Q: An aspartate sits among hydrophobic neighbours on a helix of the regulatory protein RecX, from a Gemmatimonadales bacterium. How is a nanobody against this target judged?

Target: MGLTLLHVDHPAALPDRASITALEPDPVRPATVHVWVDGRRFCTVPVEALRDAGLTVGSAVDRAAAAELGRAADREAAFRTALRALERRAFSANDLARRLVRKGHPPQAVDHAIERLNAVGLLDDARYAAQFVEVYSARGRGPVRLRADLRRRGVGSDVIDRALAEQFPPGTDLKAQTVALAKKRAAQLGDLSHGVKRRRLLAYLARRGFRGSEVLEAVNEVLMQPASGSDS

Starting nanobody: QWQLVESGGGLVQAGGSLRLSCTASGFTVSTEVMGWYRQTAGNEREWVAFILRTGVTIYADSVKGRFTISRDNAKNTVYLQMNSLKPEDTAVYYCAAFDSTTGGESWGQGTPVTVSS

Co-folded model of the target and the binder:
């Protein structure tokens, strides 16, 4: 569920004269350090945050230092949550950011995490969209459906346009695919009147994201074949 | 000092539209994380939408598809376009800015929105 303020204590929780009593490297991720203040676990930050602040064991932690450590801890928590999410599946930048905010990460920490992931290539909406279109077009989704699917996933319209143009260049003929889908669906409809079959096939192809004259031609072709089952 | 001034609130019928504006001074809206929150009587403020420095936009589930956050860098202004308004959208709406360097927060005074059924 929500992990609000993960591994972060805020400066208002510290006494006036607090000091670092221990710096404990994380046993799994040694570039990450657990900071102890006055004998209590305070936050978890990258080692660079301590270096940049000039903090070592024995250092006093005033309000400004505590705030800087808190911000570093927030950024690290958001980034680590994002990495765990990406291990399970691909995300667009918008969807990943939304997930992090919903889990309670501060918006500036989310912004920083997205920036880091873009910089190292772990987030790339163009690559995400291209892979999505390739996979789901092979599973029979048409261009109208693919556009709607990517829009729901927060991908920008220019990125969607480019991904669809790559998969469906101008002059692409979708008729054979549309006929194959209509034929397969018609076989599942059983003993229905011509008019009922026509309406159901048109609705089916529309839901799968196909539109235009290819759809009408495909449905008419499938339903006008006197022995459509015998042409296999 | 960072200052945020909201405008555009008011009374509107359910199904209607309203555009809130948030004009910033003391900083540039494109270099910081900007957001909109709302608060109903007796409840804590809840986030509505954010726009990140990269232009990434984030929406709460209750408003996704109906509300759009955007910014106009020339006017140093962030907008919340609210369409298909419902009575449950009635709240005081607050603009927020989050300093990317310090982590500090700045808030506007709020602009009330009432959606009549």
């Amino acid at each position: 569920m929500g992990l609000t303020l993960l591994h972060v204590d805020h400066p208002a929780a510290l006494p006036d004269r607090a000091s670092i009593t221990a710096l404990e490297p994380d046993p799994v991720r040694p570039a990450t350090v657990h900071v102890w203040v006055d004998g209590r676990r305070f936050c978890t930050v990258p080692v660079e945050a301590l270096r940049d602040a000039g903090l070592t064991v024995g250092s006093a932690v005033d309000r400004a230092a505590a705030a800087e450590l808190g911000r570093a801890a927030d950024r690290e928590a958001a980034f680590r949550t994002a990495l765990r999410a990406l291990e399970r599946r691909a995300f667009s930048a918008n969807d990943l950011a939304r997930r992090l905010v919903r889990k309670g990460h501060p918006p500036q920490a989310v912004d920083h995490a997205i920036e880091r992931l873009n910089a190292v290539g772990l987030l790339d909406d163009a690559r995400y969209a291209a892979q999505f279109v390739e996979v789901y077009s092979a599973r029979g989704r048409g261009p109208v459906r693919l556009r709607a699917d990517l829009r729901r996933r927060g991908v920008g319209s220019d990125v969607i346009d480019r991904a669809l143009a790559e998969q469906f260049p101008p002059g692409t003929d979708l008729k054979a695919q549309t006929v194959a889908l209509a034929k397969k669906r018609a076989a599942q409809l059983g003993d229905l009147s011509h008019g009922v079959k026509r309406r159901r096939l048109l609705a089916y192809l529309a839901r799968r994201g196909f539109r235009g004259s290819e759809v009408l031609e495909a449905v008419n072709e499938v339903l006008m074949q006197p022995a459509s089952g015998s042409d296999s | 000092q960072w200052q945020l001034v909201e405008s555009g609130g008011g009374l509107v019928q359910a199904g209607g539209s309203l555009r809130l504006s948030c004009t910033a001074s003391g900083f540039t809206v494109s270099t910081e994380v900007m957001g909109w929150y709302r608060q109903t009587a007796g409840n804590e403020r809840e986030w509505v939408a954010f726009i990140l420095r990269t232009g990434v936009t984030i929406y709460a589930d209750s408003v996704k598809g109906r509300f759009t956050i955007s910014r106009d860098n020339a006017k140093n202004t962030v907008y919340l376009q609210m369409n298909s308004l419902k009575p449950e959208d009635t709240a005081v709406y607050y603009c927020a800015a989050f300093d990317s360097t310090t982590g500090g927060e700045s808030w506007g005074q709020g602009t009330p929105v009432t959606v009549s059924s």

A: Every structure and outcome is a computed prediction, untested by experiment. Each mutant is compared with the reference, the best design so far. Numbering runs sequentially along each chain.

Q: Is L52F, in the binder's CDR2 loop, a gain or a loss for binding?

A: A large predicted gain, and it becomes the reference. The starting design has no reliable placement, whereas F52 rests against target A97, V110 and that aspartate, D111. A broad ring probably covers this patch better than leucine.

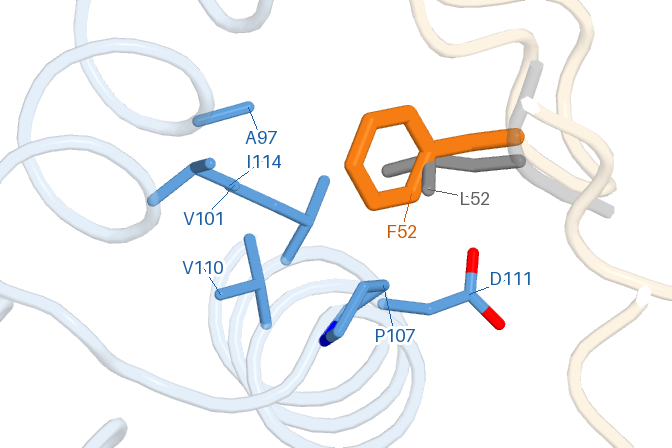
L52F beside target A97, V110 and D111, with the old side chain gray, the new one orange and target residues blue. In every panel, a dashed line is a polar contact in that particular model; the description keeps to bonds found in a majority of the models.

Q: Is F52N worth pursuing?

A: No, it is predicted to bind far worse. The binder loses its defined pose, plausibly because a small polar amide cannot replace the ring against target A97 and V110.

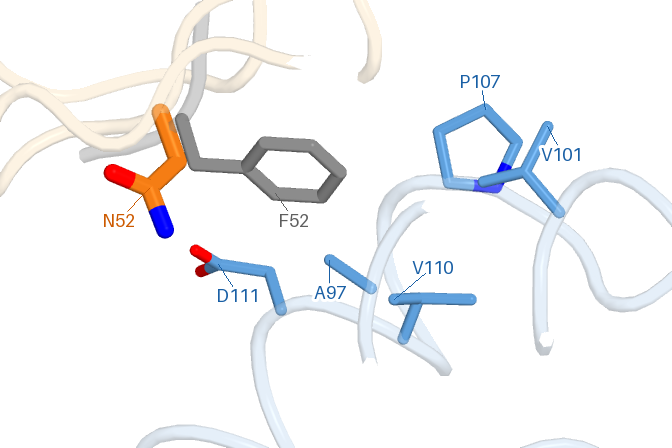
F52N laid onto the reference pose, near target A97, V110 and D111.

Q: Do T54L and V56I in CDR2, with D99N and T101Y in CDR3, affect binding?

A: They seem to: predicted binding improves, and all four carry forward. L54 meets target N118, where threonine has no steady partner, and I56 adds target I114 to valine's contacts with A93 and N94. Y101 trades a glancing contact with target R71 for a hydrogen bond to E115, while position 99 still only grazes Q108. Binder S100 also gains a hydrogen bond to target D111. Longer side chains may extend the interface, but no single edit can take the credit.

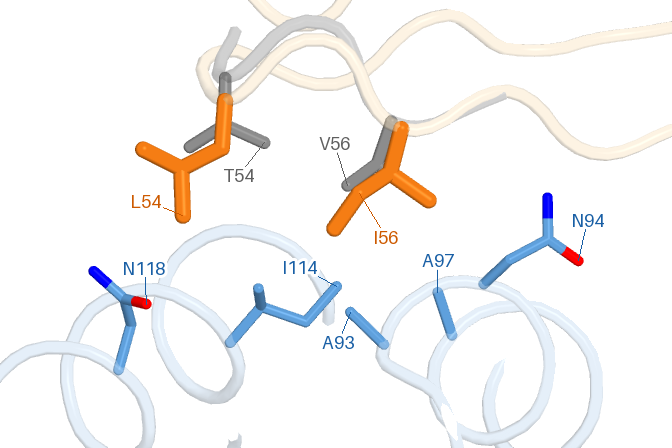
V56I and T54L beside target A93, N94, I114 and N118.

Q: Is F52L with Y101D harmful or helpful?

A: Very harmful, by prediction. The reference's F52 lies against target A97, P107, V110, D111 and I114, of which leucine keeps only D111. D101 gives up the bond to target E115 and merely brushes R75 and H112, and binder I56 loses target I114.

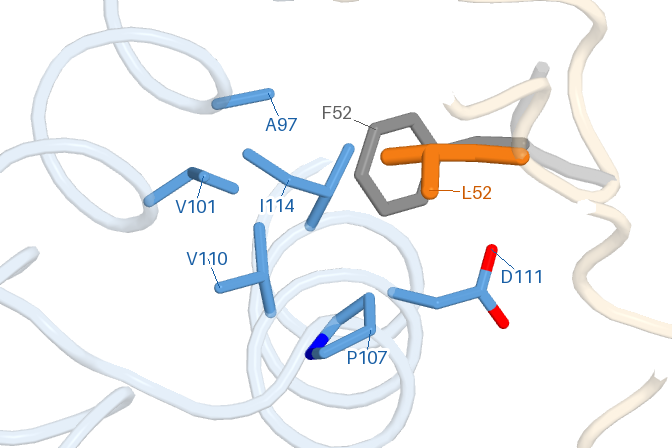
F52L among target A97, P107, V110, D111 and I114.

Q: Would you call L54V a gain or a loss?

A: Seemingly neither; a predicted wash, so L54 stays. The shorter valine hardly reaches target N118, and binder I56 loses target I114, which suggests that neither contact is essential.

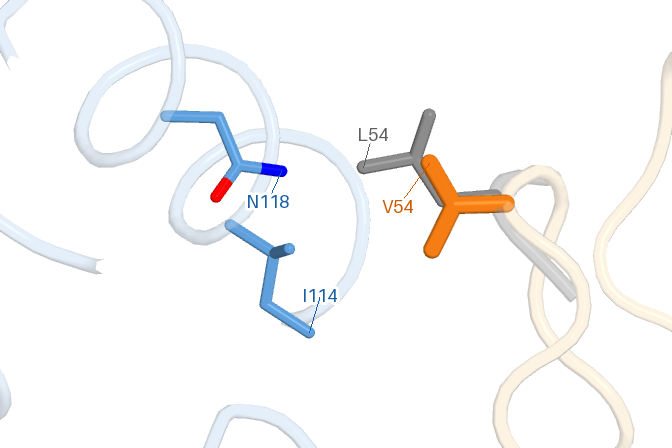
L54V beside target I114 and N118.

Q: Is the mutant with F52L, I56A, I58L and Y101N worth pursuing?

A: No, it is expected to bind far worse, and it has no dependable pose. Besides removing the F52 ring, it shortens the side chains that reach target I114 and E115, and reshapes binder I58, which sits on target A97, R98 and V101. These effects cannot be separated here.

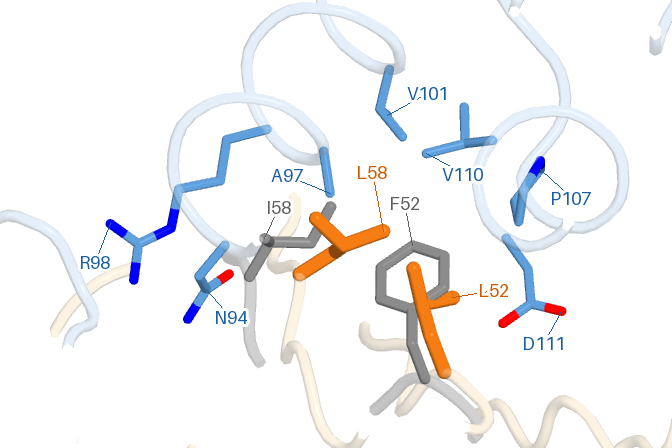
F52L and I58L near target A97, R98, V101 and V110.

Q: Tell me whether V33F in CDR1, with F52L, L54T and I58L, affects binding.

A: It seems to: modelled binding weakens sharply, leaving the placement uncertain. In the reference, V33 lies against target P107 and D111. Phenylalanine might crowd that spot while the CDR2 edits reduce hydrophobic contact, but that is an inference.

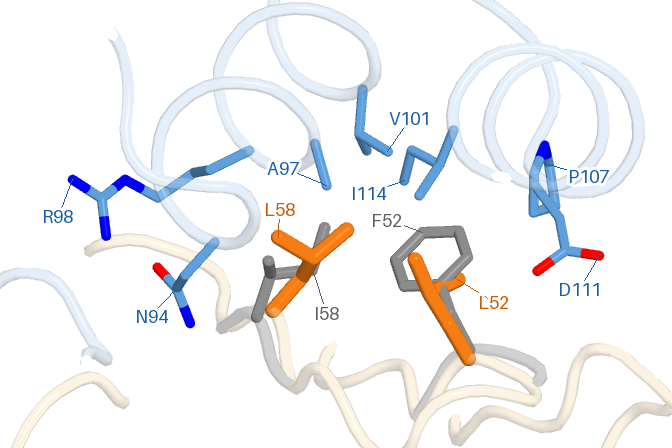
F52L and I58L laid onto the reference pose, near target A97, R98, V101 and I114.

Q: Are F52Y, L54H, I58W and S100N together harmful or helpful?

A: Very harmful, apparently, with no convincing pose predicted. The edits add polarity at binder 52 and 54, add bulk at 58, and replace the serine that bonds to target D111. Any of these could spoil the fit, so tyrosine at 52 cannot be judged alone.

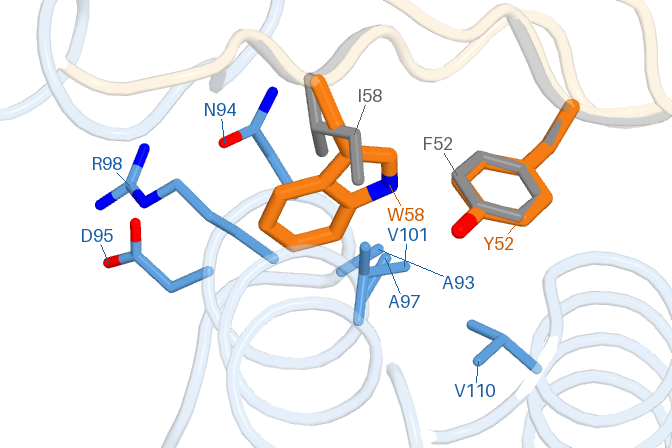
I58W and F52Y laid onto the reference pose, near target A97, R98, V101 and V110.

Q: In your view, is combining F52V, F98N, Y101F and G103A a gain or a loss?

A: A large predicted loss, with no settled pose. The binder gives up the F52 ring and also the F98 ring, which covers target P107 and Q108. Lost hydrophobic surface is a likely cause, though the edits at 101, by target E115, and 103, by R71 and Q108, may contribute.

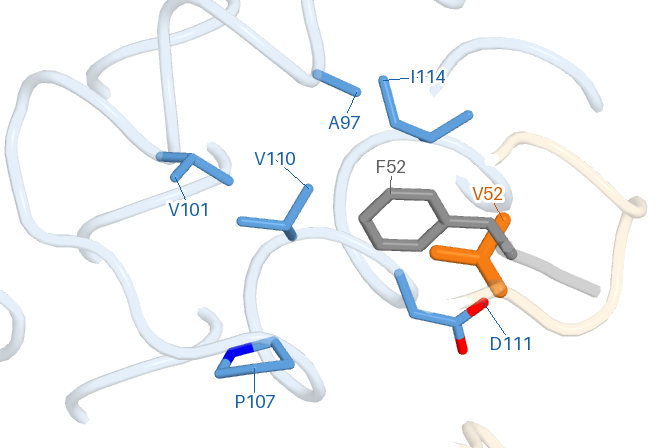
F52V among target A97, P107, V110, D111 and I114.

Q: Is F52L by itself worth pursuing?

A: No, it is predicted to bind worse. Of the ring's target partners, leucine retains only D111, and the pose shifts. Binder L54, I56 and T57 lose target N118, I114 and N94 respectively, and binder K64 approaches the like-charged target R102. New contacts with target A97 and Q108 apparently fail to compensate. The drop is smaller than with Y101D included, suggesting that edit has its own cost.

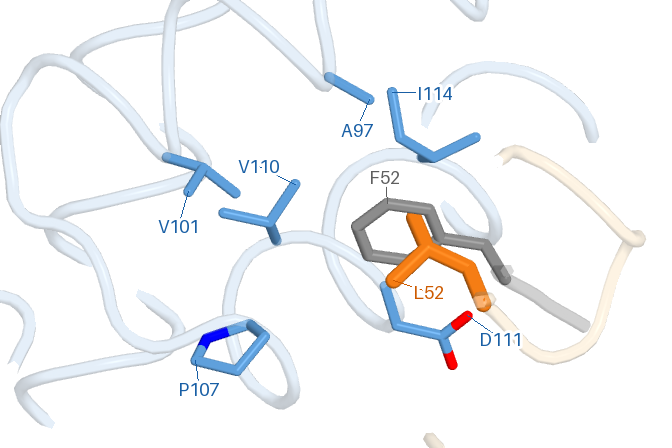
F52L beside target A97, V110, D111 and I114.

Q: Do Y59D in CDR2 and G103F in CDR3 affect binding?

A: They seem to: computed binding improves, and this mutant becomes the reference. Where Y59 skims target R98, D59 forms a salt bridge and a backbone hydrogen bond. Where G103 scarcely meets the target, F103 lies against its R71, D74, R75, Q108 and A109, with a backbone hydrogen bond to Q108. Binder L54 also gains target I114, and Y101 a backbone hydrogen bond to target R75. From this pair alone, either edit could be responsible.

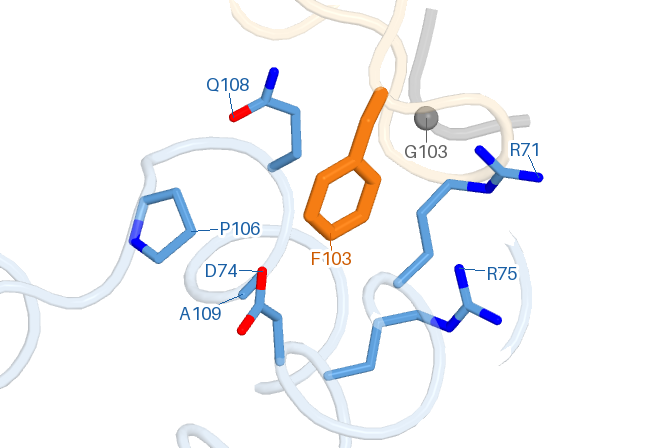
G103F among target R71, D74, R75, Q108 and A109.

Q: Is Y101F harmful or helpful?

A: Neither, by prediction, so Y101 stays. Both residues bond to target R75 through their backbone, which presumably makes the hydroxyl dispensable.

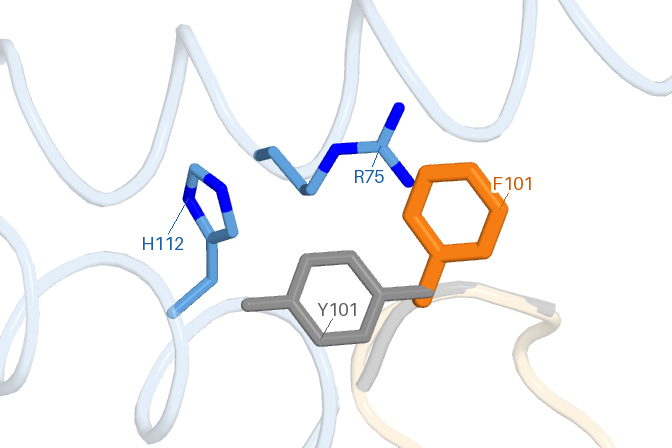
Y101F beside target R75 and H112.

Q: Is T57Y with G104N a gain or a loss?

A: Seemingly neither; predicted binding holds level, and neither edit is kept. Binder 57 keeps its backbone hydrogen bond to target N94, and 104 still only brushes target Q108. The larger side chains appear to find nothing new.

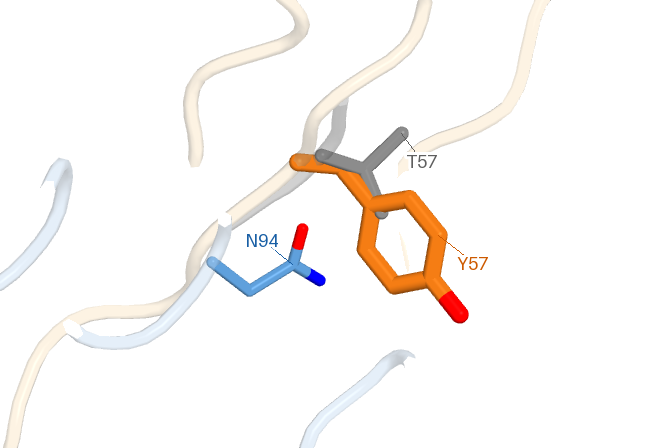
T57Y beside target N94.

Q: Is the mutant with F50D, F52R, L54W and S100R worth pursuing?

A: No, its predicted binding is far worse, and its pose is unresolved. Charges replace binder F50, on target V101 and P107, and F52, on A97, V110 and I114. Burying them would probably be costly. Added bulk at 54 and the loss of serine's bond to target D111 may also matter.

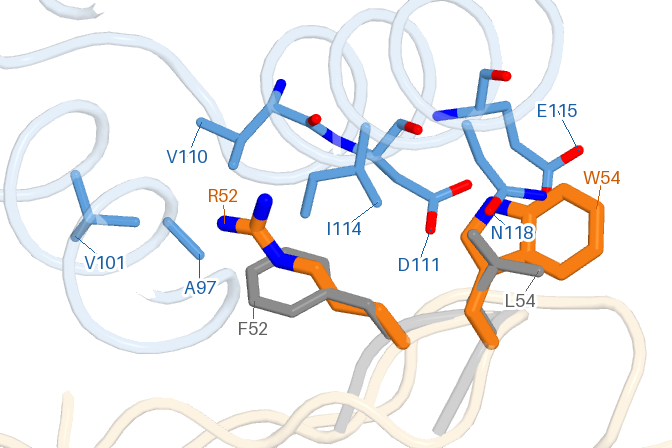
F52R and L54W laid onto the reference pose, near target A97, V110, I114 and N118.

Q: Tell me whether V33K affects binding.

A: It seems to: predicted binding weakens greatly, and no trustworthy pose remains. V33 rests against target D111, so lysine might look like a natural partner. Perhaps the space suits a compact side chain and cannot hold a long, charged one.

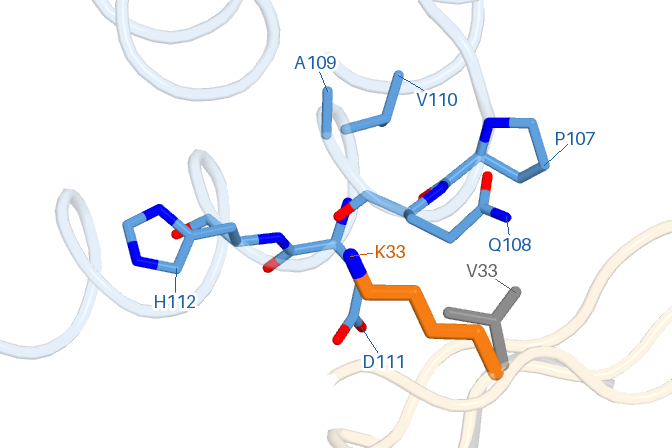
V33K laid onto the reference pose, near target P107, Q108 and D111.

Q: Is D59Y harmful or helpful?

A: Neither, apparently: predicted binding is about the same, and D59 stays. Restoring tyrosine removes the salt bridge to target R98 but keeps the backbone hydrogen bond. This points to G103F as the source of the earlier paired gain, probably because its ring fills space that glycine leaves empty.

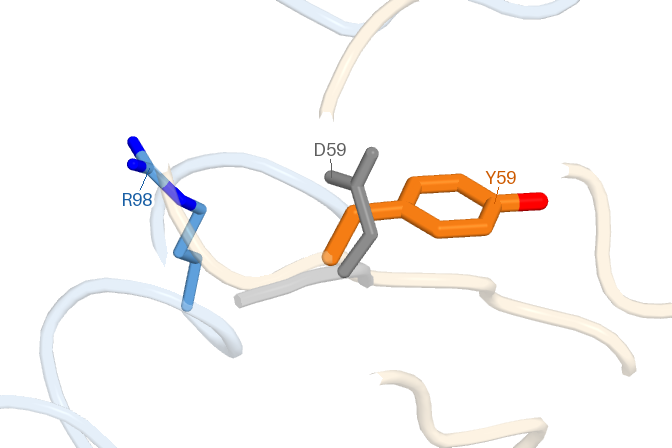
D59Y beside target R98.

Q: Which design is best overall?

A: The one carrying L52F, T54L, V56I, Y59D, D99N, T101Y and G103F. It has a confidently modelled interface and is predicted to bind far better than the start.

Its sequence: QWQLVESGGGLVQAGGSLRLSCTASGFTVSTEVMGWYRQTAGNEREWVAFIFRLGITIDADSVKGRFTISRDNAKNTVYLQMNSLKPEDTAVYYCAAFNSYTFGESWGQGTPVTVSS

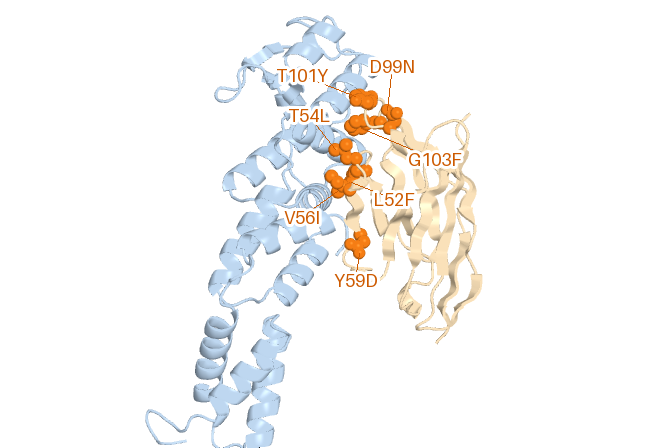
The whole final complex, with the target pale blue, the binder pale orange and side chains that differ from the start as orange spheres.

Q: What does this target want from a binder?

A: The predictions favor phenylalanine at binder 52, over target A97, V110, D111 and I114, and another at 103, against target R71, R75 and Q108. Hydrophobic side chains surround them: binder W47, F50 and I58 on target V101, F98 on P107, and L54 and I56 by I114, although valine also serves at 54. Target D111 is met by the binder's compact V33, a hydrogen bond from S100 and a salt bridge from R53.

Binder 57, 59 and 101 bond through their backbones and tolerate some change, though aspartate at 101 looks unfavorable. The predictions argue against leucine or asparagine at 52, lysine at 33, and combined edits that shrink, crowd or charge the hydrophobic centre of the interface.